Q: What chemical problem does this site on pseudouridine synthase from Muribacter muris pose?

A: It is a surface of strands and loops where exposed backbone, hydrophobic side chains and charges of both signs lie close together. A binder has to cover the greasy parts without stranding the polar groups beside them. All structures and binding changes here are computed, and none is confirmed by measurement.

Q: The target sequence, possibly a single domain, is: MKKSLVALAFLSASVFASSEPQVSQTIPQNAPVLRFGVVDTSNKIAQEVGLTYSIANKHHELCWTAFNLPFQMQNKVVEVFISPKAAQFTSAGATVAYSKDKKTHTITTMMPNRQETVGKCWRFDKNDPLGKYKVDIRVDDIIFPTQTFELVK

The starting minibinder is: RKVDSFSEDDYRFIFWFIKNDGGWTIYIILYVRDKRGESSFYIFPKKNLRSKLNKEIRELLRKYLEKVR

Predicted structure:
Amino acid sequence: MKKSLVALAFLSASVFASSEPQVSQTIPQNAPVLRFGVVDTSNKIAQEVGLTYSIANKHHELCWTAFNLPFQMQNKVVEVFISPKAAQFTSAGATVAYSKDKKTHTITTMMPNRQETVGKCWRFDKNDPLGKYKVDIRVDDIIFPTQTFELVK
Amino acid sequence: RKVDSFSEDDYRFIFWFIKNDGGWTIYIILYVRDKRGESSFYIFPKKNLRSKLNKEIRELLRKYLEKVR
Repeated sequence: MKKSLVALAFLSASVFASSEPQVSQTIPQNAPVLRFGVVDTSNKIAQEVGLTYSIANKHHELCWTAFNLPFQMQNKVVEVFISPKAAQFTSAGATVAYSKDKKTHTITTMMPNRQETVGKCWRFDKNDPLGKYKVDIRVDDIIFPTQTFELVK
Repeated sequence: RKVDSFSEDDYRFIFWFIKNDGGWTIYIILYVRDKRGESSFYIFPKKNLRSKLNKEIRELLRKYLEKVR
């Protein structure tokens, strides 16, 4: 509890005002935003193709990008995948934890923050269970709305 | 084999369109995948497009916008 107020105490120390410190001029012009979807990478400009990932299509990738983040050197990114059946997720440089039934995978990665932006793409293949997936994405303390996609043949 | 040294990292541009009150904002993401499958994301705001790659990006953007009209 006291640690959550450290930012308040820190601000109070800098302004010395009895009321709230004057920080109004730093209101972000855009709130953090997530874009999530399947892209087709057959051309140099990847085309958004919706939320259906076809395993037969070698050019499909599931991608997301978070924009308008606070500037930092890196962000702690947590992805929670809920799969329709027991699955397996691997990601280089990530810590992967999973539930006993292997239907919930939590993938934690420290990602470089580049111009207030982080992003990632996933590829799936025939070993991945078909059906609807839910994906929760959190960047540090910023929680984005739950996303869904469907993996098909 | 020395020819494999010409196998560059694979890259794509992802154009994300974000609707806001004043219209659309286009974010251009360079997605780079190395030979090990590791991925990197780079954002390209308009003002930072200054290289040979920037010219290629501008041309691709122009062609894309012609398609969506």

How do they meet?

A: Mainly through three binder strands, with a little contact from a helix. The first strand pairs its backbone with target K44 and A46, and the sheet lays side chains over target T65, F67 and C121. Each variant is compared with the parent, the best design so far, and every edit is in the binder.

Q: How does binding shift, if at all, with I29H/Y42F?

A: It is predicted to shift downward. In the parent, I29 rests on target T65 and F67, and Y42 on target R114. The variant has no reliable bound structure. A polar histidine may suit the F67 surface poorly, but the lost tyrosine hydroxyl could also matter.

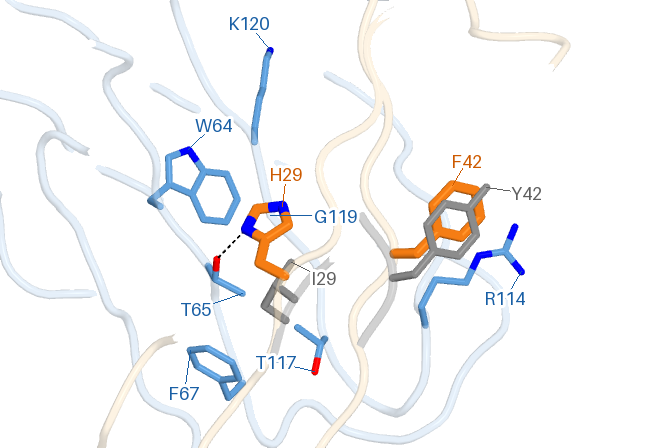
I29H/Y42F near target T65, F67 and R114, with old side chains gray, new ones orange and target residues blue. These views use one predicted model apiece and draw its polar contacts as dashes; a bond that most other predictions lack is treated as absent in the text.

Q: Give me a call on R12H/Y64L: keep, cut or indifferent?

A: Indifferent; predicted binding is about flat, so the parent stays. Histidine still touches target T41 and K44 but loses arginine's hydrogen bonds to the T41 and N43 backbone. It also removes a positive charge beside K44, which may compensate. L64 gives up tyrosine's contact with target I45, and the binder shifts.

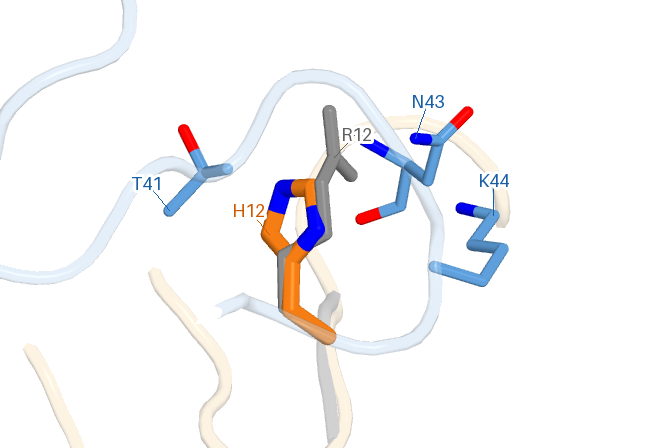
R12H beside target T41, N43 and K44.

Q: Does R12E bind less well than the parent?

A: Yes, less well in the prediction, and no clear pose emerges. An acid beside target K44 looks attractive, but glutamate cannot donate arginine's hydrogen bonds, and target E61 is nearby and might repel it.

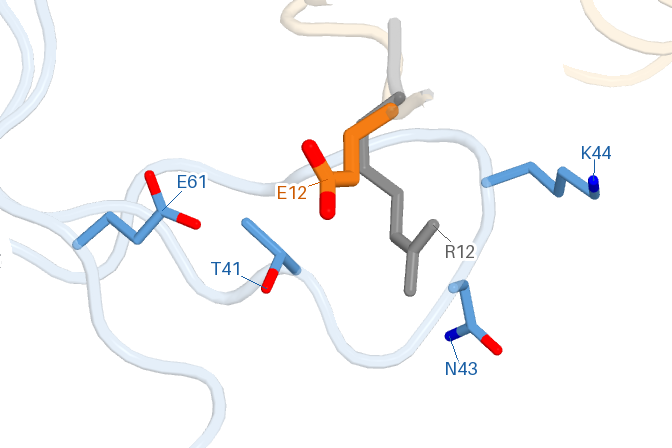
R12E among target T41, N43, K44 and E61.

Q: Suppose F41L/L61V is introduced. What happens to binding?

A: Predicted binding decreases. The parent's F41 lies across target G119, K120 and C121, while its helix residue L61 makes no lasting target contact. The variant cannot be placed with confidence. Leucine may fit that stretch less well, or valine may unsettle the helix.

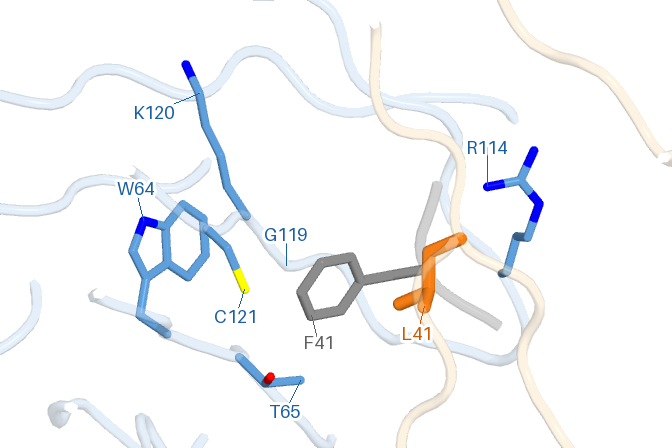
F41L laid onto the parent's pose, near target G119, K120 and C121.

Q: Which way does F13K/R33K move binding?

A: Downward, by prediction, with no dependable pose. Binder F13 pairs with target K44 and A46 through its backbone, which lysine could also do, though perhaps with less support from the fold. Binder R33 forms a salt bridge with target E61, and lysine keeps the charge but offers fewer hydrogen bonds. Either edit could be responsible.

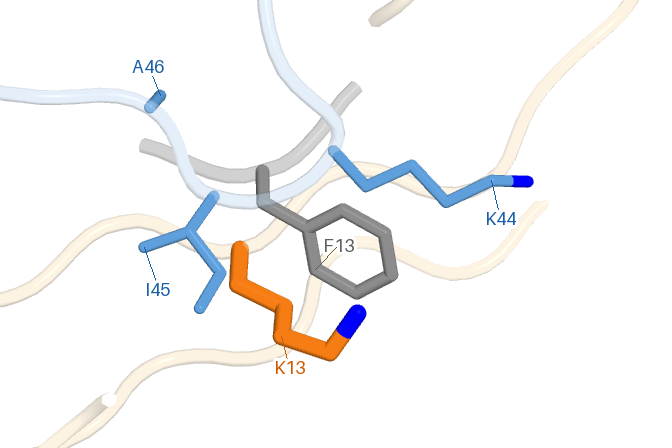
F13K beside target K44, I45 and A46.

Q: Keep, cut or indifferent on W16F?

A: Keep; predicted binding improves, and this becomes the parent. Phenylalanine retains tryptophan's packing against target R35, E48, T65 and F67, giving up the C63 contact and a hydrogen bond to T65. The binder shifts: its R12 stops packing against target T41, its N20 reaches target N30 and N68, and its D21 makes a backbone hydrogen bond to N30. The smaller ring plausibly lets the strand settle where those contacts can form.

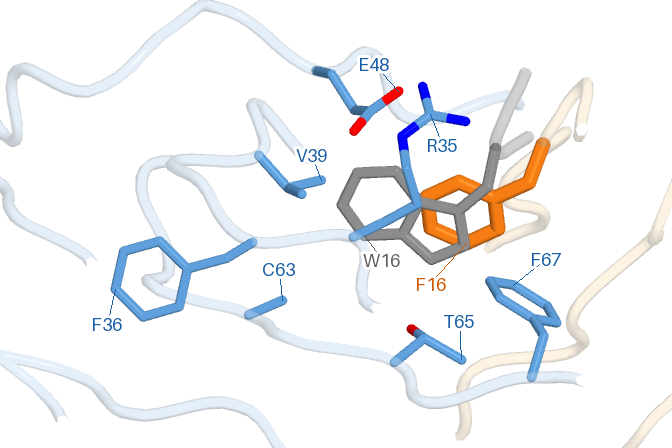
W16F among target R35, E48, C63, T65 and F67.

Q: Is Y31E/S39F a weaker binder than this new parent?

A: Yes, far weaker in the prediction, with no trustworthy pose. Binder Y31 hydrogen-bonds to target E61 and touches C121, which binder S39 only grazes. Glutamate would put like charges together, and phenylalanine may crowd C121, but the two effects cannot be separated.

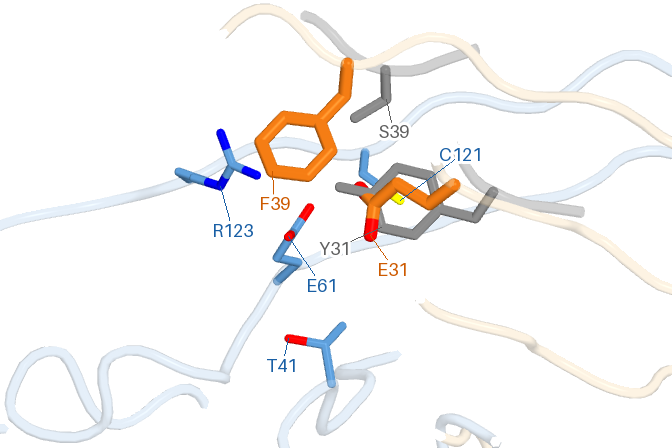
Y31E/S39F laid onto the parent's pose, near target E61, C121 and R123.

Q: What happens with F16K/I18V?

A: Binding is expected to decrease, and the complex is left uncertain. The parent's F16 and I18 both cover target R35 and F67, with I18 also touching V33. Lysine would bring a positive charge near R35, and valine shortens the hydrophobic reach, so both could weaken this patch.

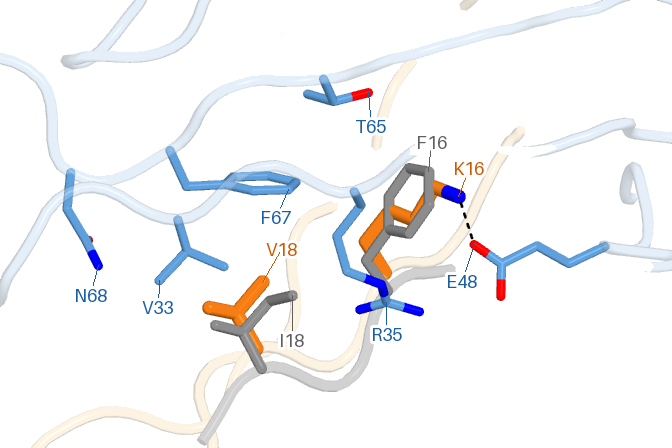
F16K/I18V near target V33, R35, E48 and F67.

Q: How does binding shift with R33I/R58I?

A: Sharply downward in the prediction, with no convincing pose. Isoleucine cannot replace binder R33's salt bridge to target E61, which may outweigh relief from the like charge of target R123. Binder R58 has no lasting target contact, although changing it could affect the fold.

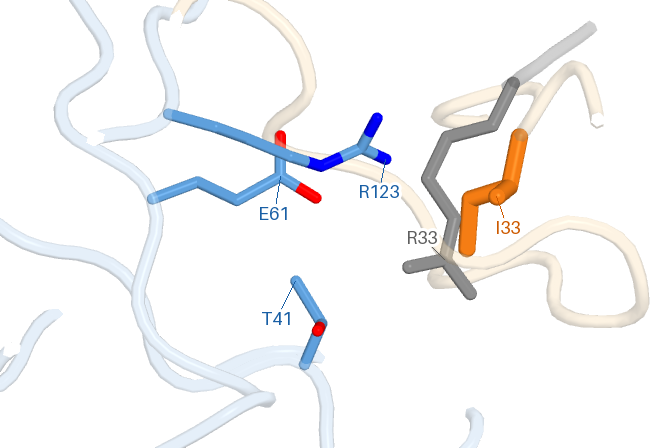
R33I laid onto the parent's pose, near target T41, E61 and R123.

Q: Your call on Y11A/I18Y?

A: Cut; predicted binding worsens. A11 keeps the backbone hydrogen bond to target K44 but loses the ring's packing there. Y18 touches target V33, R35 and F67, as isoleucine does. The binder moves, however, and despite some new packing elsewhere, its N20 and D21 lose their hold on target N30 and N68. The larger residue at 18 may push that end away.

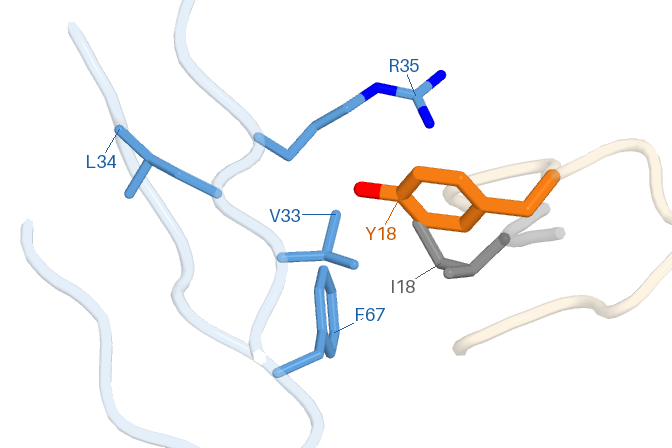
I18Y against target V33, R35 and F67.

Q: Does Y27K bind less well than the parent?

A: Yes, it is predicted to. Lysine still reaches target F67 but lacks tyrosine's hydrogen bond to target N68. Binder F41 gains contact with target T65, while binder I18 slips off target V33 and R35, and binder N20 off target N30. The rigid ring probably helps brace this corner.

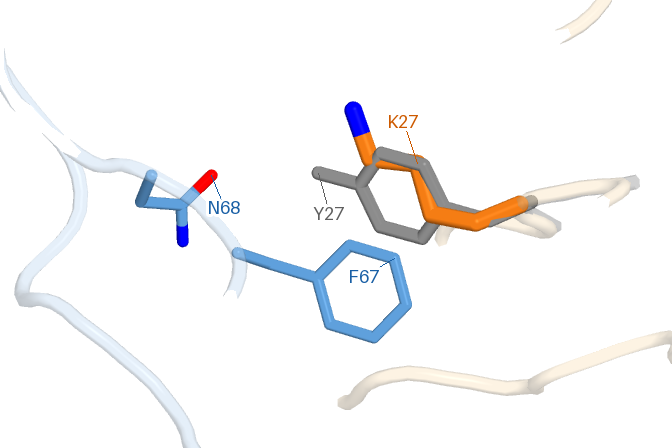
Y27K beside target F67 and N68.

Q: And if I18W/S39V goes in?

A: Predicted binding decreases. Tryptophan keeps target V33 and F67 but trades R35 for I27, and V39 loses serine's faint contact with target C121. The binder shifts, and its N20 and D21 again let go of target N30 and N68. Both variants with a large ring at 18 share that loss, suggesting limited room, though each carries a second edit.

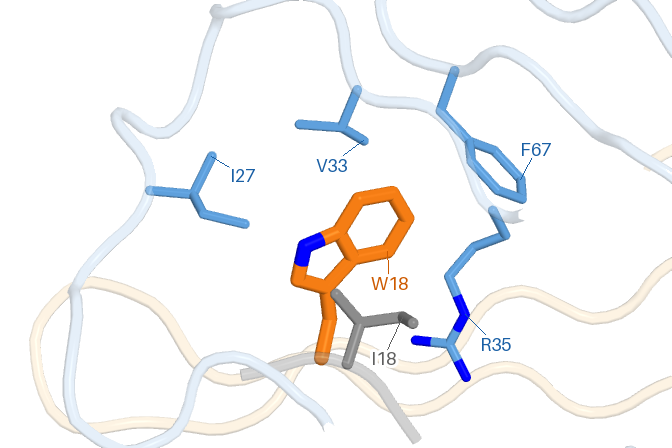
I18W near target I27, V33, R35 and F67, with the parent laid onto the new pose.

Q: Does I43P shift binding?

A: It shifts upward in the prediction, and the edit is carried forward. Proline keeps isoleucine's contacts with target Q115 and T117 and adds R114. Proline often disrupts strands, but here its compact ring may fit the target's surface while stiffening the binder's backbone.

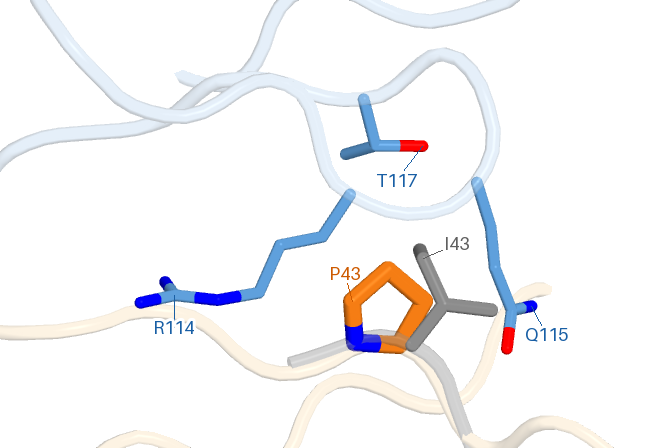
I43P against target R114, Q115 and T117.

Q: Keep, cut or indifferent on F41Y?

A: Cut; modelled binding worsens. Tyrosine retains the backbone hydrogen bond to target R114 and the G119 contact, but leaves T65, K120 and C121 for T117 and V118. The binder shifts, and its N20 loses target N30 and N68. The added hydroxyl apparently does not fit where the phenyl ring sits.

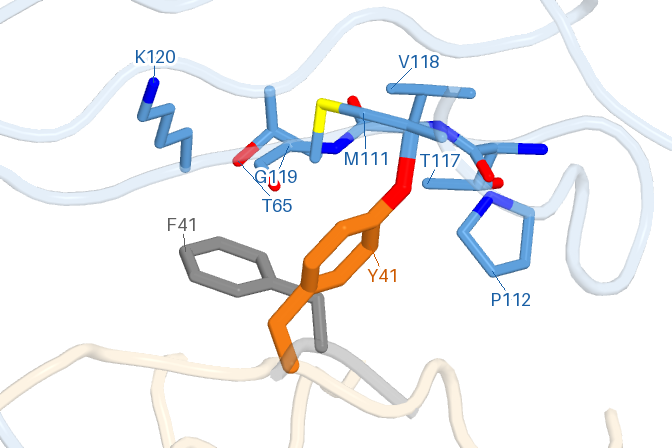
F41Y near target T65, T117, V118, G119 and K120.

Q: Does E38D bind less well than the parent?

A: No, about as well in the prediction, so the parent is unchanged. Glutamate rests against target A92, and the shorter aspartate only brushes it. That peripheral contact seems to contribute little.

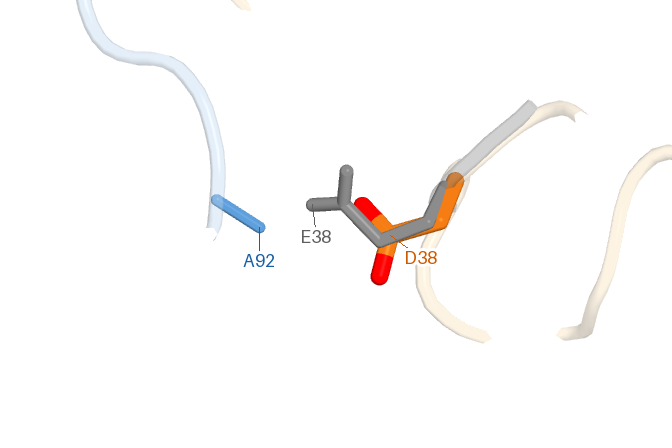
E38D beside target A92.

Q: What does introducing R12F/Y31V do?

A: Predicted binding increases, and both edits join the parent. F12 gives up arginine's hydrogen bonds, removes the like charge beside target K44, and packs against target T41, K44, A46 and E61. V31 loses tyrosine's hydrogen bond to E61 and only skims target C121. Binder D10 gains a salt bridge with target R123, and binder E38 a hydrogen bond to target S91. The smaller valine may make room for the new ring, but neither edit can be credited alone.

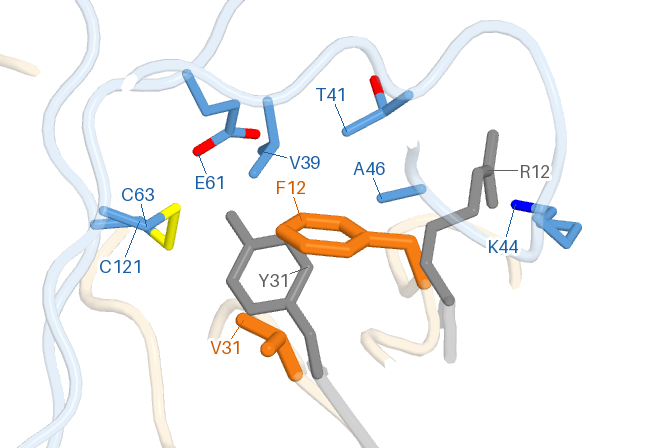
R12F/Y31V among target T41, K44, A46, E61 and C121.

Q: Which way does binding go with F41Q/Y64K?

A: Upward, by prediction, and both are kept. Glutamine gives up the ring's packing on target T65, K120 and C121 but hydrogen-bonds to T65 and the W64 backbone, retaining the G119 and R114 contacts. K64 loses tyrosine's contacts with target K44 and I45. Elsewhere, binder V31 and P45 settle against target C121 and Q115, while binder F16, I18 and Y27 each lose a contact. Satisfying polar groups with the amide is a plausible gain, though the edits are not separated.

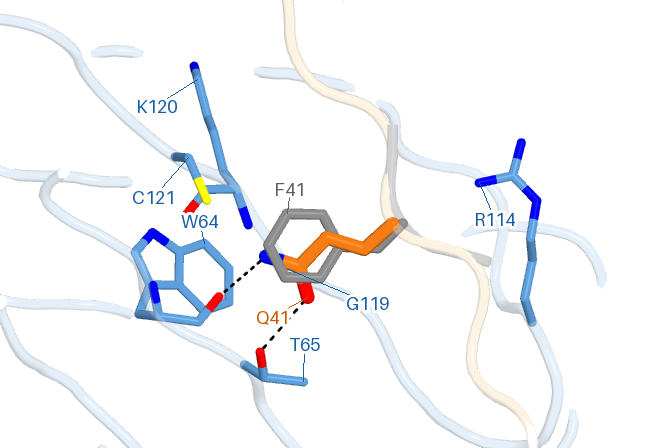
F41Q near target W64, T65, R114 and G119.

Q: Your call on K67E?

A: Cut; predicted binding worsens. Neither residue at this helix position holds a target contact. Binder F16 and P43 each gain one, while binder I18 loses target R35 and binder N20 loses target N30 and N68. The contacts do not explain why a remote charge reversal does this.

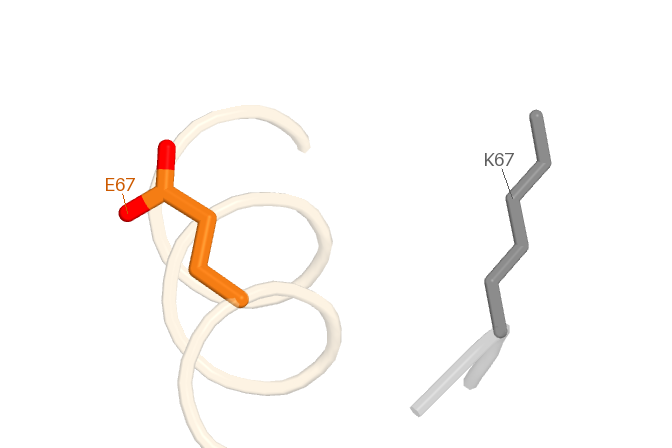
K67E with the parent laid onto the new pose and no target residue close enough to draw.

Q: Which design is best overall?

A: The one carrying R12F/W16F/Y31V/F41Q/I43P/Y64K. It has a confidently modelled interface and is predicted to bind far better than the start.

Its sequence is: RKVDSFSEDDYFFIFFFIKNDGGWTIYIILVVRDKRGESSQYPFPKKNLRSKLNKEIRELLRKKLEKVR

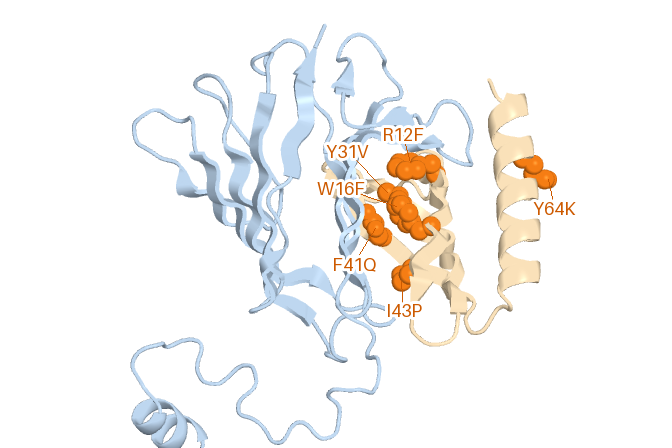
The final complex, with the target pale blue, the binder pale orange and side chains that differ from the start as orange spheres.

Q: What does this target want from a binder?

A: The predictions favor a first strand that pairs its backbone with target K44 and A46, and moderately sized hydrophobic residues over target F67: binder F16, I18, Y27 and I29. At 16, phenylalanine is preferred to tryptophan. Beside that patch, binder N20 and D21 hydrogen-bond to target N68 and N30, and several weaker variants lose those bonds.

Toward the other end, they favor phenylalanine at binder 12 together with valine at 31, and retaining R33 opposite target E61. On the third strand, they favor proline at 43 against target R114, Q115 and T117, and an amide at 41 that bonds to target W64 and T65, seen only alongside K64.

They disfavor glutamate at binder 12 or 67, lysine at 27 and tyrosine at 41. On the less certain evidence of paired edits, they also argue against large rings at 18, an acid at 31, lysine at 16 and replacing R33.